The target is the regulatory protein TetR from Gracilinema caldarium, and the starting design is a 64-residue minibinder with three helices. All structures here are computed, and every effect on binding is inferred from those models rather than measured.

Target sequence: MLVLPIMGILERRIRERQRRVEEILEGAKRIFSTKGFTNTTMNDIADSSELSRRTVYLYFNSKEQVSLAITAAALKELSQIFGRIAKEEGTAFERLGHIIEAYQDMMAEDQAKFQFFVSFTENARSVPKDCEEFVSCEQSLLTIEHIIANLLQQGLAEGSLQFSEDPKYLAALLTFMVHSLAAASISYKGIFSNFDDTFITSLFTGSLQIIKQYVQPKQRQEP

Starting binder sequence: MSLEDWSLVGILRAVIDDDAEGIKALYRRMLEEYERTGSPVVFGFLVSLYPAYDRVVRRERRRR

The two are predicted to dock like this:
């Protein structure tokens, strides 16, 4: 008679939970994009996921917590992408450019992910700060900030970047500004006739290029 | 609170929690930095933090 290992049982339960969470998040993404976050209820999320409301509540207490779970997955992916770029060959200036490009590509490819990035602070207000989703968001944000700070430090040391601020301080300033710009861009979408997706993309792209120029060595003559 | 001690996560937690004393202290410190340096990055940060600052200041006025 074979006895299953306790670790095998636990691994199966973890995979089943992860699969169920993924079903809920995919259903939530669909209904959020259809009804908007404000108008979506937990019943709508359950219906979109083809699950009972009771089943959804086993995993999440609110739509804000569901939104944070979507944000956490997106931030983890972004932190992994930025971590790979930070290890590439080339100057810190070149790698910063690739980080900016990767962020722009994510925004263009999946604007739903971008929407959940920019809703983070508002949705987090009603969620316990010790919950798994908030802790995961924090860990990914710490990783991203650390990557940027290290890149800025490397750029100063090798001479491919120039700025007067402490690298950790500047990383905090720049990452907070990028988050806030993204949030403002989404808030104004649809309010003004010239704030369509093309304009928002151009504004955000231009702002990232201004940041890049800020840290570029100033002694170079640019045409 | 030292400017060098601030992190993205620390700023976001202060904003999320409506930490009036933390937000006001950060805003005033950065305003002094802008007045000293004229830095466009510091200006951009002040603009970015202003909604949180305004919210906590207005809340304090309403309680009085």
């Amino acid at each position: 008679m074979l006895v299953l290992p306790i670790m095998g049982i636990l691994e199966r339960r973890i995979r089943e939970r992860q699969r169920r969470v993924e079903e809920i998040l995919e259903g939530a993404k669909r209904i959020f994009s259809t009804k908007g976050f404000t108008n979506t209820t937990m019943n709508d999320i359950a219906d979109s996921s083809e699950l009972s409301r009771r089943t959804v509540y086993l995993y999440f207490n609110s739509k804000e917590q569901v939104s944070l779970a979507i944000t956490a997955a997106a931030l983890k992916e972004l932190s992994q992408i930025f971590g790979r770029i930070a290890k590439e060959e080339g100057t810190a200036f070149e790698r910063l450019g690739h980080i900016i490009e990767a962020y722009q590509d994510m925004m263009a490819e999946d604007q739903a992910k971008f929407q959940f990035f920019v809703s983070f602070t508002e949705n987090a207000r009603s969620v316990p700060k010790d919950c798994e989703e908030f802790v995961s968001c924090e860990q990914s944000l710490l990783t991203i900030e650390h990557i940027i700070a290290n890149l800025l430090q490397q750029g100063l040391a090798e001479g491919s970047l120039q700025f007067s601020e402490d690298p950790k301080y500047l990383a905090a300033l720049l990452t907070f500004m990028v988050h806030s710009l993204a949030a403002a861009s989404i808030s104004y979408k649809g309010i003004f006739s010239n704030f369509d997706d093309t304009f928002i993309t151009s504004l955000f792209t231009g702002s990232l290029q201004i940041i890049k120029q800020y840290v570029q060595p100033k002694q170079r003559q640019e045409p | 609170m030292s400017l060098e001690d601030w992190s993205l996560v620390g700023i976001l937690r202060a904003v999320i929690d409506d930490d009036a004393e933390g937000i006001k202290a950060l805003y005033r410190r950065m305003l002094e930095e802008y007045e000293r340096t004229g830095s466009p990055v510091v200006f951009g940060f002040l603009v970015s933090l202003y909604p949180a600052y305004d919210r906590v200041v207005r809340r304090e006025r309403r309680r009085r």

Below, residues numbered up to 64 belong to the binder and those above 100 to the target. The binder lies against a largely helical surface, mainly through its first and third helices. In helix 1, L8, I11 and L12 gather around the target's F176, V9 rests against E138, L141 and L142, and R13 forms a salt bridge with E138. I16 sits among F120, T121, A124, R125, K129 and F134. Helix 3 meets F176 through F45, S48 and L49, and reaches Y214 through P40 and V41. L3 in the opening loop and M30 in helix 2 touch the target's Y169. The starting design serves as the first lead, and each variant is built on the current lead and compared with it.

## Variant 1: V9S+V41L+F45V

In comparison to the starting design, the binder carrying V9S+V41L+F45V shows a large loss of predicted affinity. The complex cannot be modelled with confidence, so only the old contacts offer clues. V9 in helix 1 touches the target's E138, L141 and L142, while in helix 3 V41 meets L173, L174 and Y214, and F45 covers L173 and F176. Serine removes nonpolar surface from the first patch, and the other mutations reshape neighbouring turns of helix 3. The combined disturbance may be too great, but no single mutation can be blamed. The starting design remains the lead.

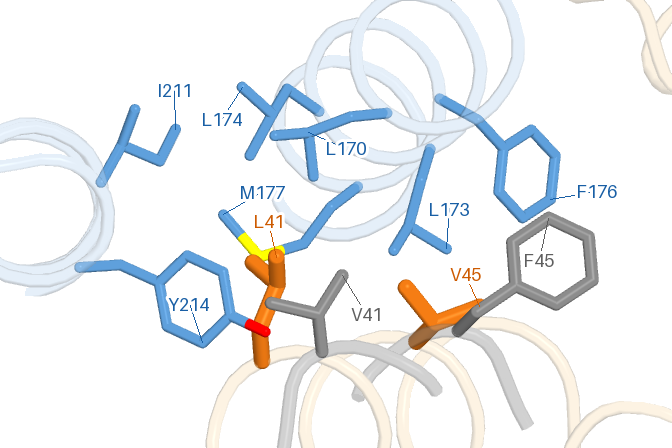
V41L and F45V near target residues L173, L174, F176 and Y214, with the old side chains gray, the new ones orange and the target's residues blue. These views use one predicted model apiece and draw its polar contacts as dashes; the description keeps to bonds found in a majority of the models.

## Variant 2: I11M

I11M is predicted to make little or no difference to binding. The isoleucine in helix 1 touches the target's F176, and the longer, more flexible methionine keeps that contact while reaching A172. Elsewhere, the binder's V47 engages Y188 and S48 meets S180, but V9 loses L141, L12 loses F120 and M30 loses Y169. These gains and losses may roughly cancel. The mutation is not kept.

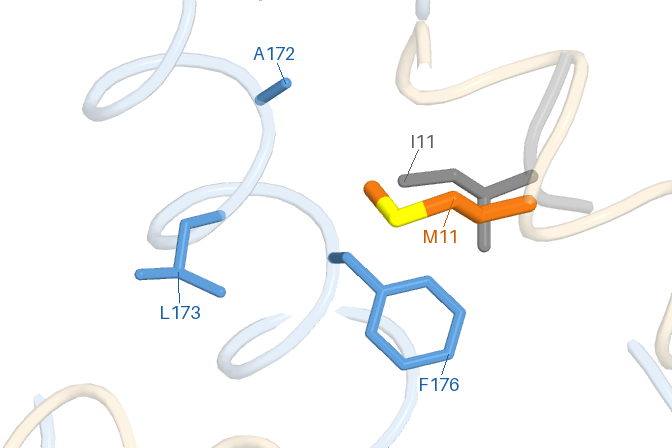
I11M beside target residues A172, L173 and F176.

## Variant 3: L3R+I11M+M30Q

One would expect the L3R+I11M+M30Q variant to bind the target more tightly than the current lead. In helix 2, M30 lies against the target's Y169 and L173, whereas Q30 forms a hydrogen bond to Y169. A glutamine amide is a natural partner for tyrosine, whose ring ends in a polar hydroxyl. In the loop, R3 gives up the leucine's contact with Y169 and finds no consistent partner. M11 again spans A172 and F176, V47 again engages Y188, and L12 exchanges F120 for H179.

Since I11M alone is about neutral, the gain probably involves one or both of the other mutations. The new hydrogen bond is a plausible cause but is not tested separately. All three mutations are carried forward.

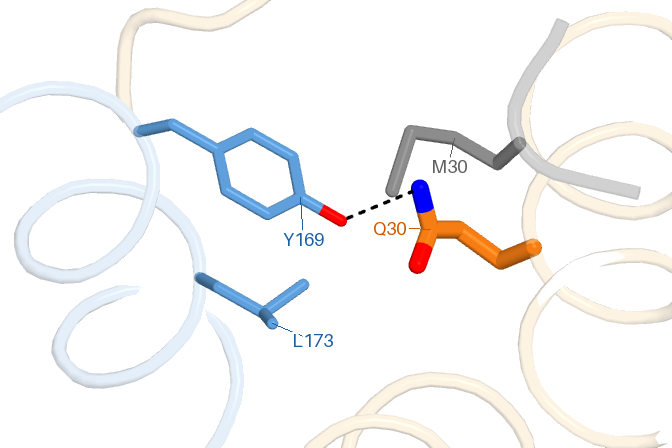
M30Q beside target residues Y169 and L173.

## Variant 4: R29F

Relative to the current lead, the binder carrying R29F shows essentially no change in predicted affinity. R29 in helix 2 has no lasting contact with the target, and the phenylalanine only grazes the target's Y169. Two aromatic rings can associate favorably, but here they seem to share too little surface to matter. The lead keeps R29.

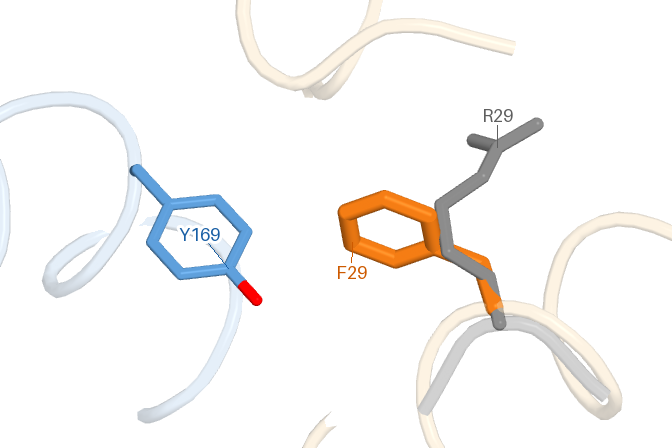
R29F near the target's Y169.

## Variant 5: V41L

V41L probably impairs binding, according to the models. V41, early in helix 3, fits against the target's L173, L174 and Y214. Leucine retains L174 and Y214 but loses L173, despite being larger. Both side chains are hydrophobic, so shape is the likely explanation: valine branches close to the backbone, while leucine carries its bulk farther out. This mutation may also have contributed to the result of variant 1. V41 stays.

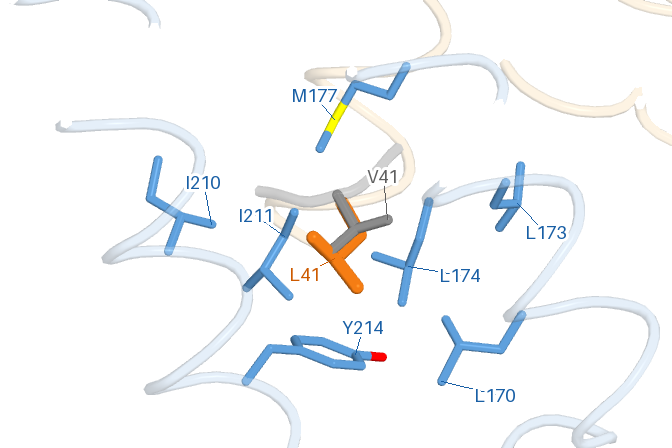
V41L among target residues including L173, L174 and Y214.

## Variant 6: V9E+L12H+Y50R

One would expect the V9E+L12H+Y50R variant to bind far more weakly than the current lead. No reliable arrangement of the two proteins emerges. In the lead, V9 touches the target's E138 and L142, L12 meets F176 and H179, and Y50 in helix 3 lies against Y188. Glutamate at position 9 would place one negative charge beside another, histidine would add polarity next to F176, and arginine would remove an aromatic partner of Y188. Each is a plausible liability, although their effects cannot be separated. None is kept.

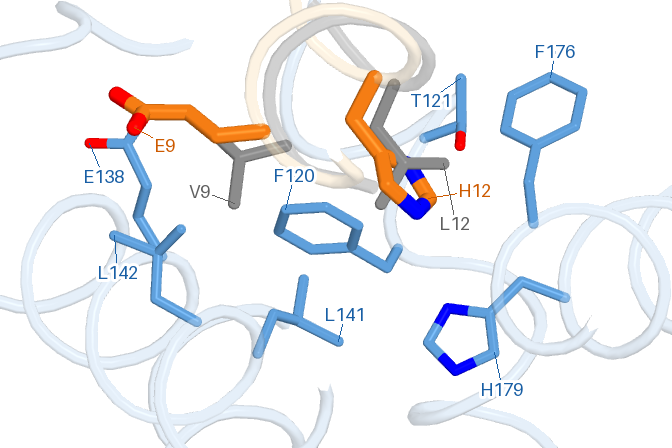
L12H and V9E with target residues including E138, L142, F176 and H179.

## Variant 7: W6V+F45V+P51I

Against the current lead, the binder carrying W6V+F45V+P51I shows a loss of predicted affinity. The two valines preserve the contacts of the aromatic residues they replace, V6 in the loop with the target's Y169, and V45 with L173 and F176. In helix 3, however, P51 nestles against A184, S187 and Y188, and isoleucine holds none of them. Nearby, V47 loses Y188, including a backbone hydrogen bond, and S48 loses S180. New hydrogen bonds from S39 to E165 and from R55 to S187 apparently do not compensate. The pattern casts suspicion on P51I without isolating it. The lead is unchanged.

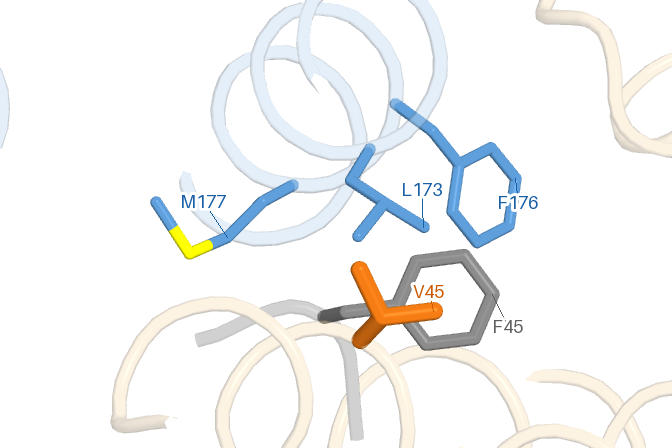
F45V beside target residues L173, F176 and M177.

## Variant 8: W6V+V15I+F45V

W6V+V15I+F45V is predicted to improve binding. V6 and V45 again keep the target partners of the larger residues. In helix 1, I15 does what V15 does, touching the target's T121 and F176 and forming a backbone hydrogen bond to R125. The only new contact is between the binder's V47 and L181, so the contacts explain little of the gain. Smaller side chains at positions 6 and 45 may let the binder settle more closely, or the extra carbon of I15 may fill space better. The three mutations enter the lead together.

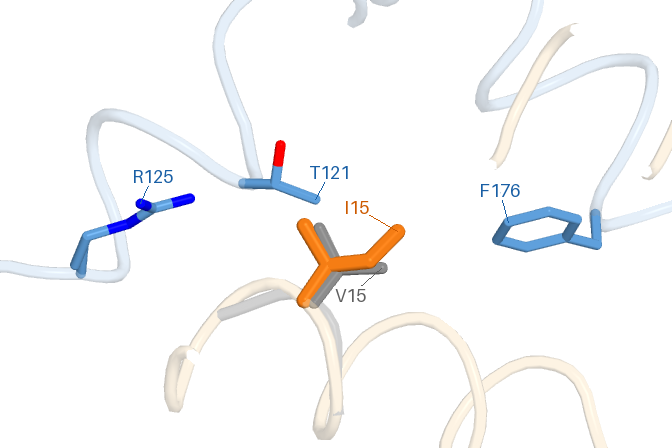
V15I beside target residues T121, R125 and F176.

## Variant 9: P51I

One would expect the P51I variant to bind more weakly than the current lead. P51 touches the target's A184, while isoleucine again fails to engage the surface. Along helix 3, V47 loses L181 and S48 loses S180. Helix 1 also adjusts: I15 loses its backbone hydrogen bond to R125, although L12 gains T121, R13 gains K129, and D18 forms a salt bridge with R125.

Proline is compact and tends to bend a helix, and either property may help this segment follow the target. The result supports P51I as a cause of the loss in variant 7. P51 is retained.

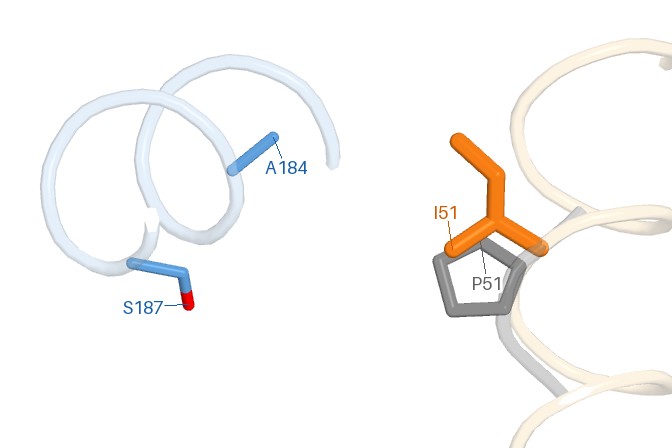
P51I near target residues A184 and S187.

## Variant 10: M11F+G44A+V47I

In comparison to the current lead, the binder carrying M11F+G44A+V47I shows lower predicted affinity. F11 keeps the target's F176 but exchanges A172 for L173. In helix 3, A44 makes a fuller contact with M177 than glycine does, whereas I47 loses the valine's hold on L181. S48 also parts from S180, P51 from A184, and I15 from T121. All three mutations add bulk, which may prop apart surfaces that already fit closely, but the responsible position is unknown. The mutations are discarded.

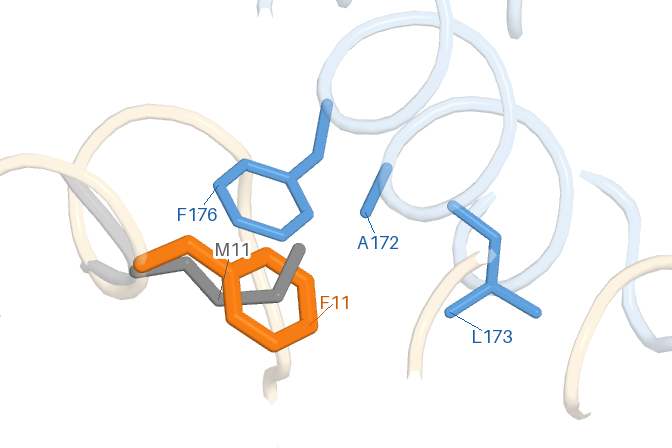
M11F beside target residues A172, L173 and F176.

## Variant 11: R29F

R29F, made on the current lead, probably improves binding, judging from the models. The arginine still has no consistent target partner, but the phenylalanine now rests against the target's Y169, which it only grazes in variant 4. The two backgrounds differ by W6V+V15I+F45V. Because position 6 also touches Y169, replacing its bulky tryptophan may leave room for F29, although this is not tested on its own. A mutation that is neutral in one background can thus be worth repeating after its surroundings change. R29F is carried forward.

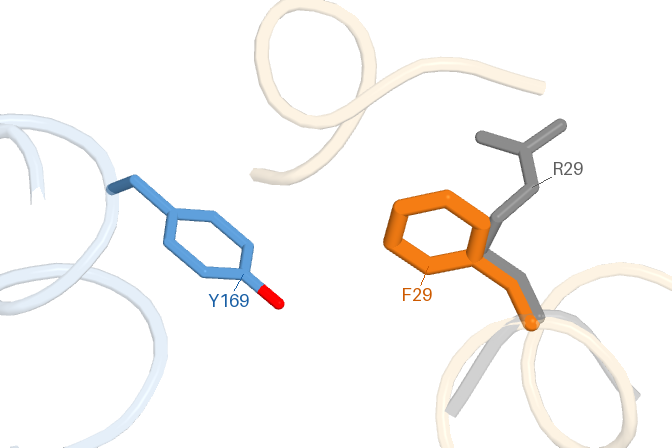
R29F beside the target's Y169.

## Variant 12: L12F+P40V+L49V

One would expect the L12F+P40V+L49V variant to bind less tightly than the current lead. L12 touches the target's F176 and H179, and phenylalanine extends this to F120, T121 and L141. At the start of helix 3, V40 keeps the proline's contact with Y214 and adds I210, while S39 gains a hydrogen bond to Y214. V49 still meets F176. However, S48 loses F176, and the binder's E33 loses a hydrogen bond to Y169. Touching more of the target is evidently no guarantee of a better fit, and the new side chains may displace the binder from its preferred position. None is adopted.

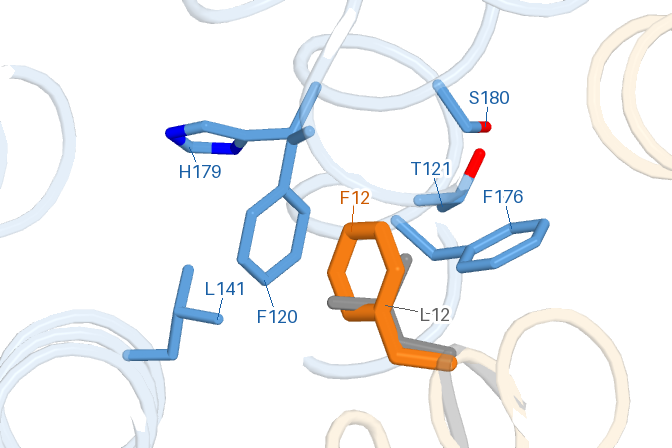
L12F among target residues F120, T121, L141, F176 and H179.

## Variant 13: L12W+Y50E+R55Y

Relative to the current lead, the binder carrying L12W+Y50E+R55Y shows a large drop in predicted affinity. W12 keeps the target's F176 and H179 and reaches F120 and T121. E50 loses the tyrosine's contact with Y188, and the neighbouring P51 comes away from A184 and S187. Y55 removes a positive charge near the target's R125, which should ease repulsion, but makes no stable contact itself. The hydrogen bond from E33 to Y169 is lost again. Crowding at position 12 and a loosened helix 3 could both contribute. The lead stays as it is.

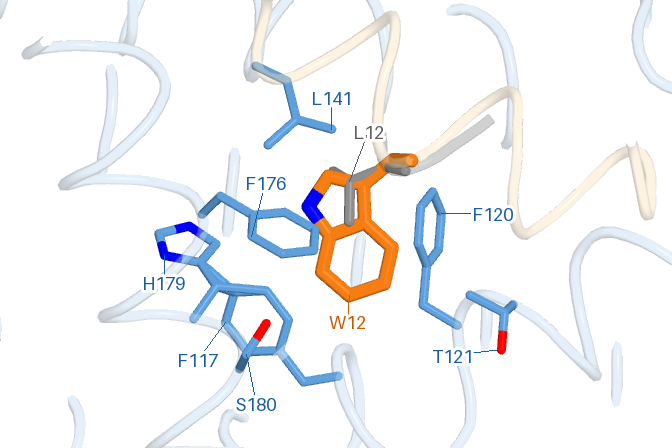
L12W among target residues including F120, T121, F176 and H179.

## Variant 14: L12N+P40V+L49Q

L12N+P40V+L49Q is predicted to impair binding. Asparagine only skims the target residues around position 12, including F176 and H179, which leucine contacts firmly. Q49 still touches F176 but brings a polar amide next to its ring. As in variant 12, V40 meets I210 and Y214, S39 bonds to Y214, and E33 loses Y169. Poorer nonpolar cover of F176 is a reasonable explanation, though P40V is common to both variants and could account for part of each loss. These mutations are not kept.

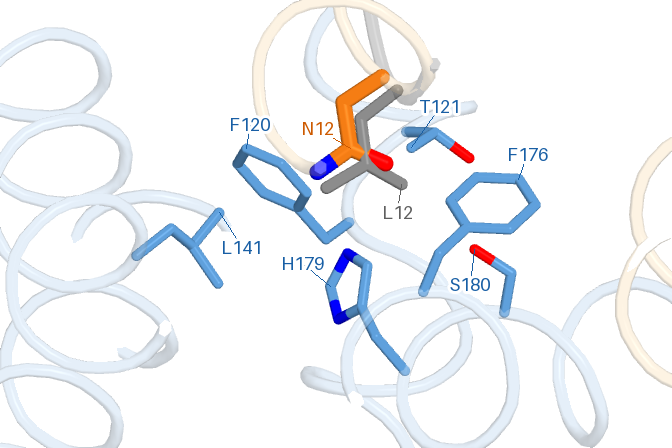
L12N among target residues including F120, F176, H179 and S180.

## Variant 15: I16V

One would expect the I16V variant to bind about as tightly as the current lead. The shorter valine in helix 1 keeps the target's T121, A124, K129 and F134 but no longer reaches F120 or R125. Meanwhile, the binder's L12 picks up L141. This site appears to tolerate the loss of a carbon when the side chain stays branched and nonpolar. With no clear gain, the lead keeps I16.

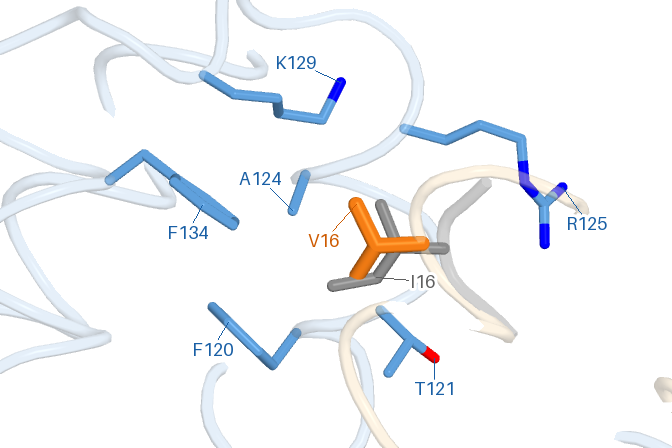
I16V among target residues F120, T121, A124, R125, K129 and F134.

## The final design and what the target favors

The best design is variant 11, which differs from the start by L3R+W6V+I11M+V15I+R29F+M30Q+F45V. Its interface is modelled with confidence, and it is predicted to bind far better than the starting design.

Final binder sequence: MSREDVSLVGMLRAIIDDDAEGIKALYRFQLEEYERTGSPVVFGVLVSLYPAYDRVVRRERRRR

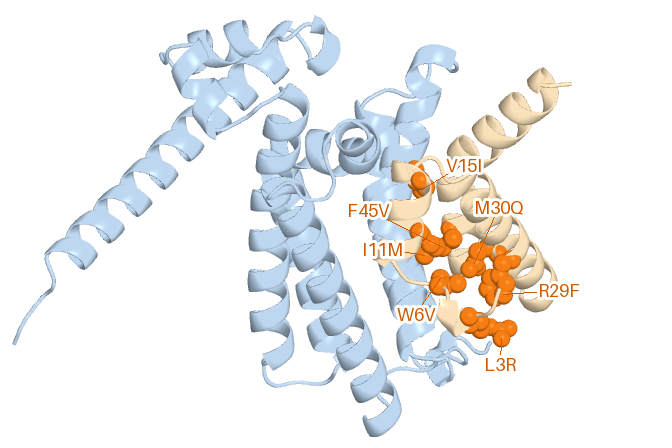
The final complex, with the target pale blue, the binder pale orange and the side chains that differ from the start as orange spheres.

The predictions favor moderately sized nonpolar side chains around the target's F176, supplied by the binder's L8, M11, L12, I15, V45 and L49. Along helix 1, V9 covers L141 and L142, and either isoleucine or valine serves at position 16. L8 and the salt bridge from R13 to E138 are present in both the starting and final designs, but neither is probed by mutation.

At the target's Y169, the favored arrangement combines an aromatic ring at position 29 and a small side chain at position 6 with hydrogen bonds from Q30 and E33. Helix 3 appears to need a close match in shape: valine at position 41 against L173, L174 and Y214, and proline at position 51 against A184, S187 and Y188, with V47 and Y50 making supporting contacts.

The clearest mutations to avoid are V41L and P51I, each predicted to weaken binding on its own. The models also disfavor variants with polar or charged residues at positions 9 and 50, aromatic or polar replacements for L12, or added bulk at positions 11, 44 and 47 together, although that evidence comes only from combined mutations. Overall, the predictions favor a snug fit around F176 and a well-seated helix 3 over larger side chains that merely touch more of the target.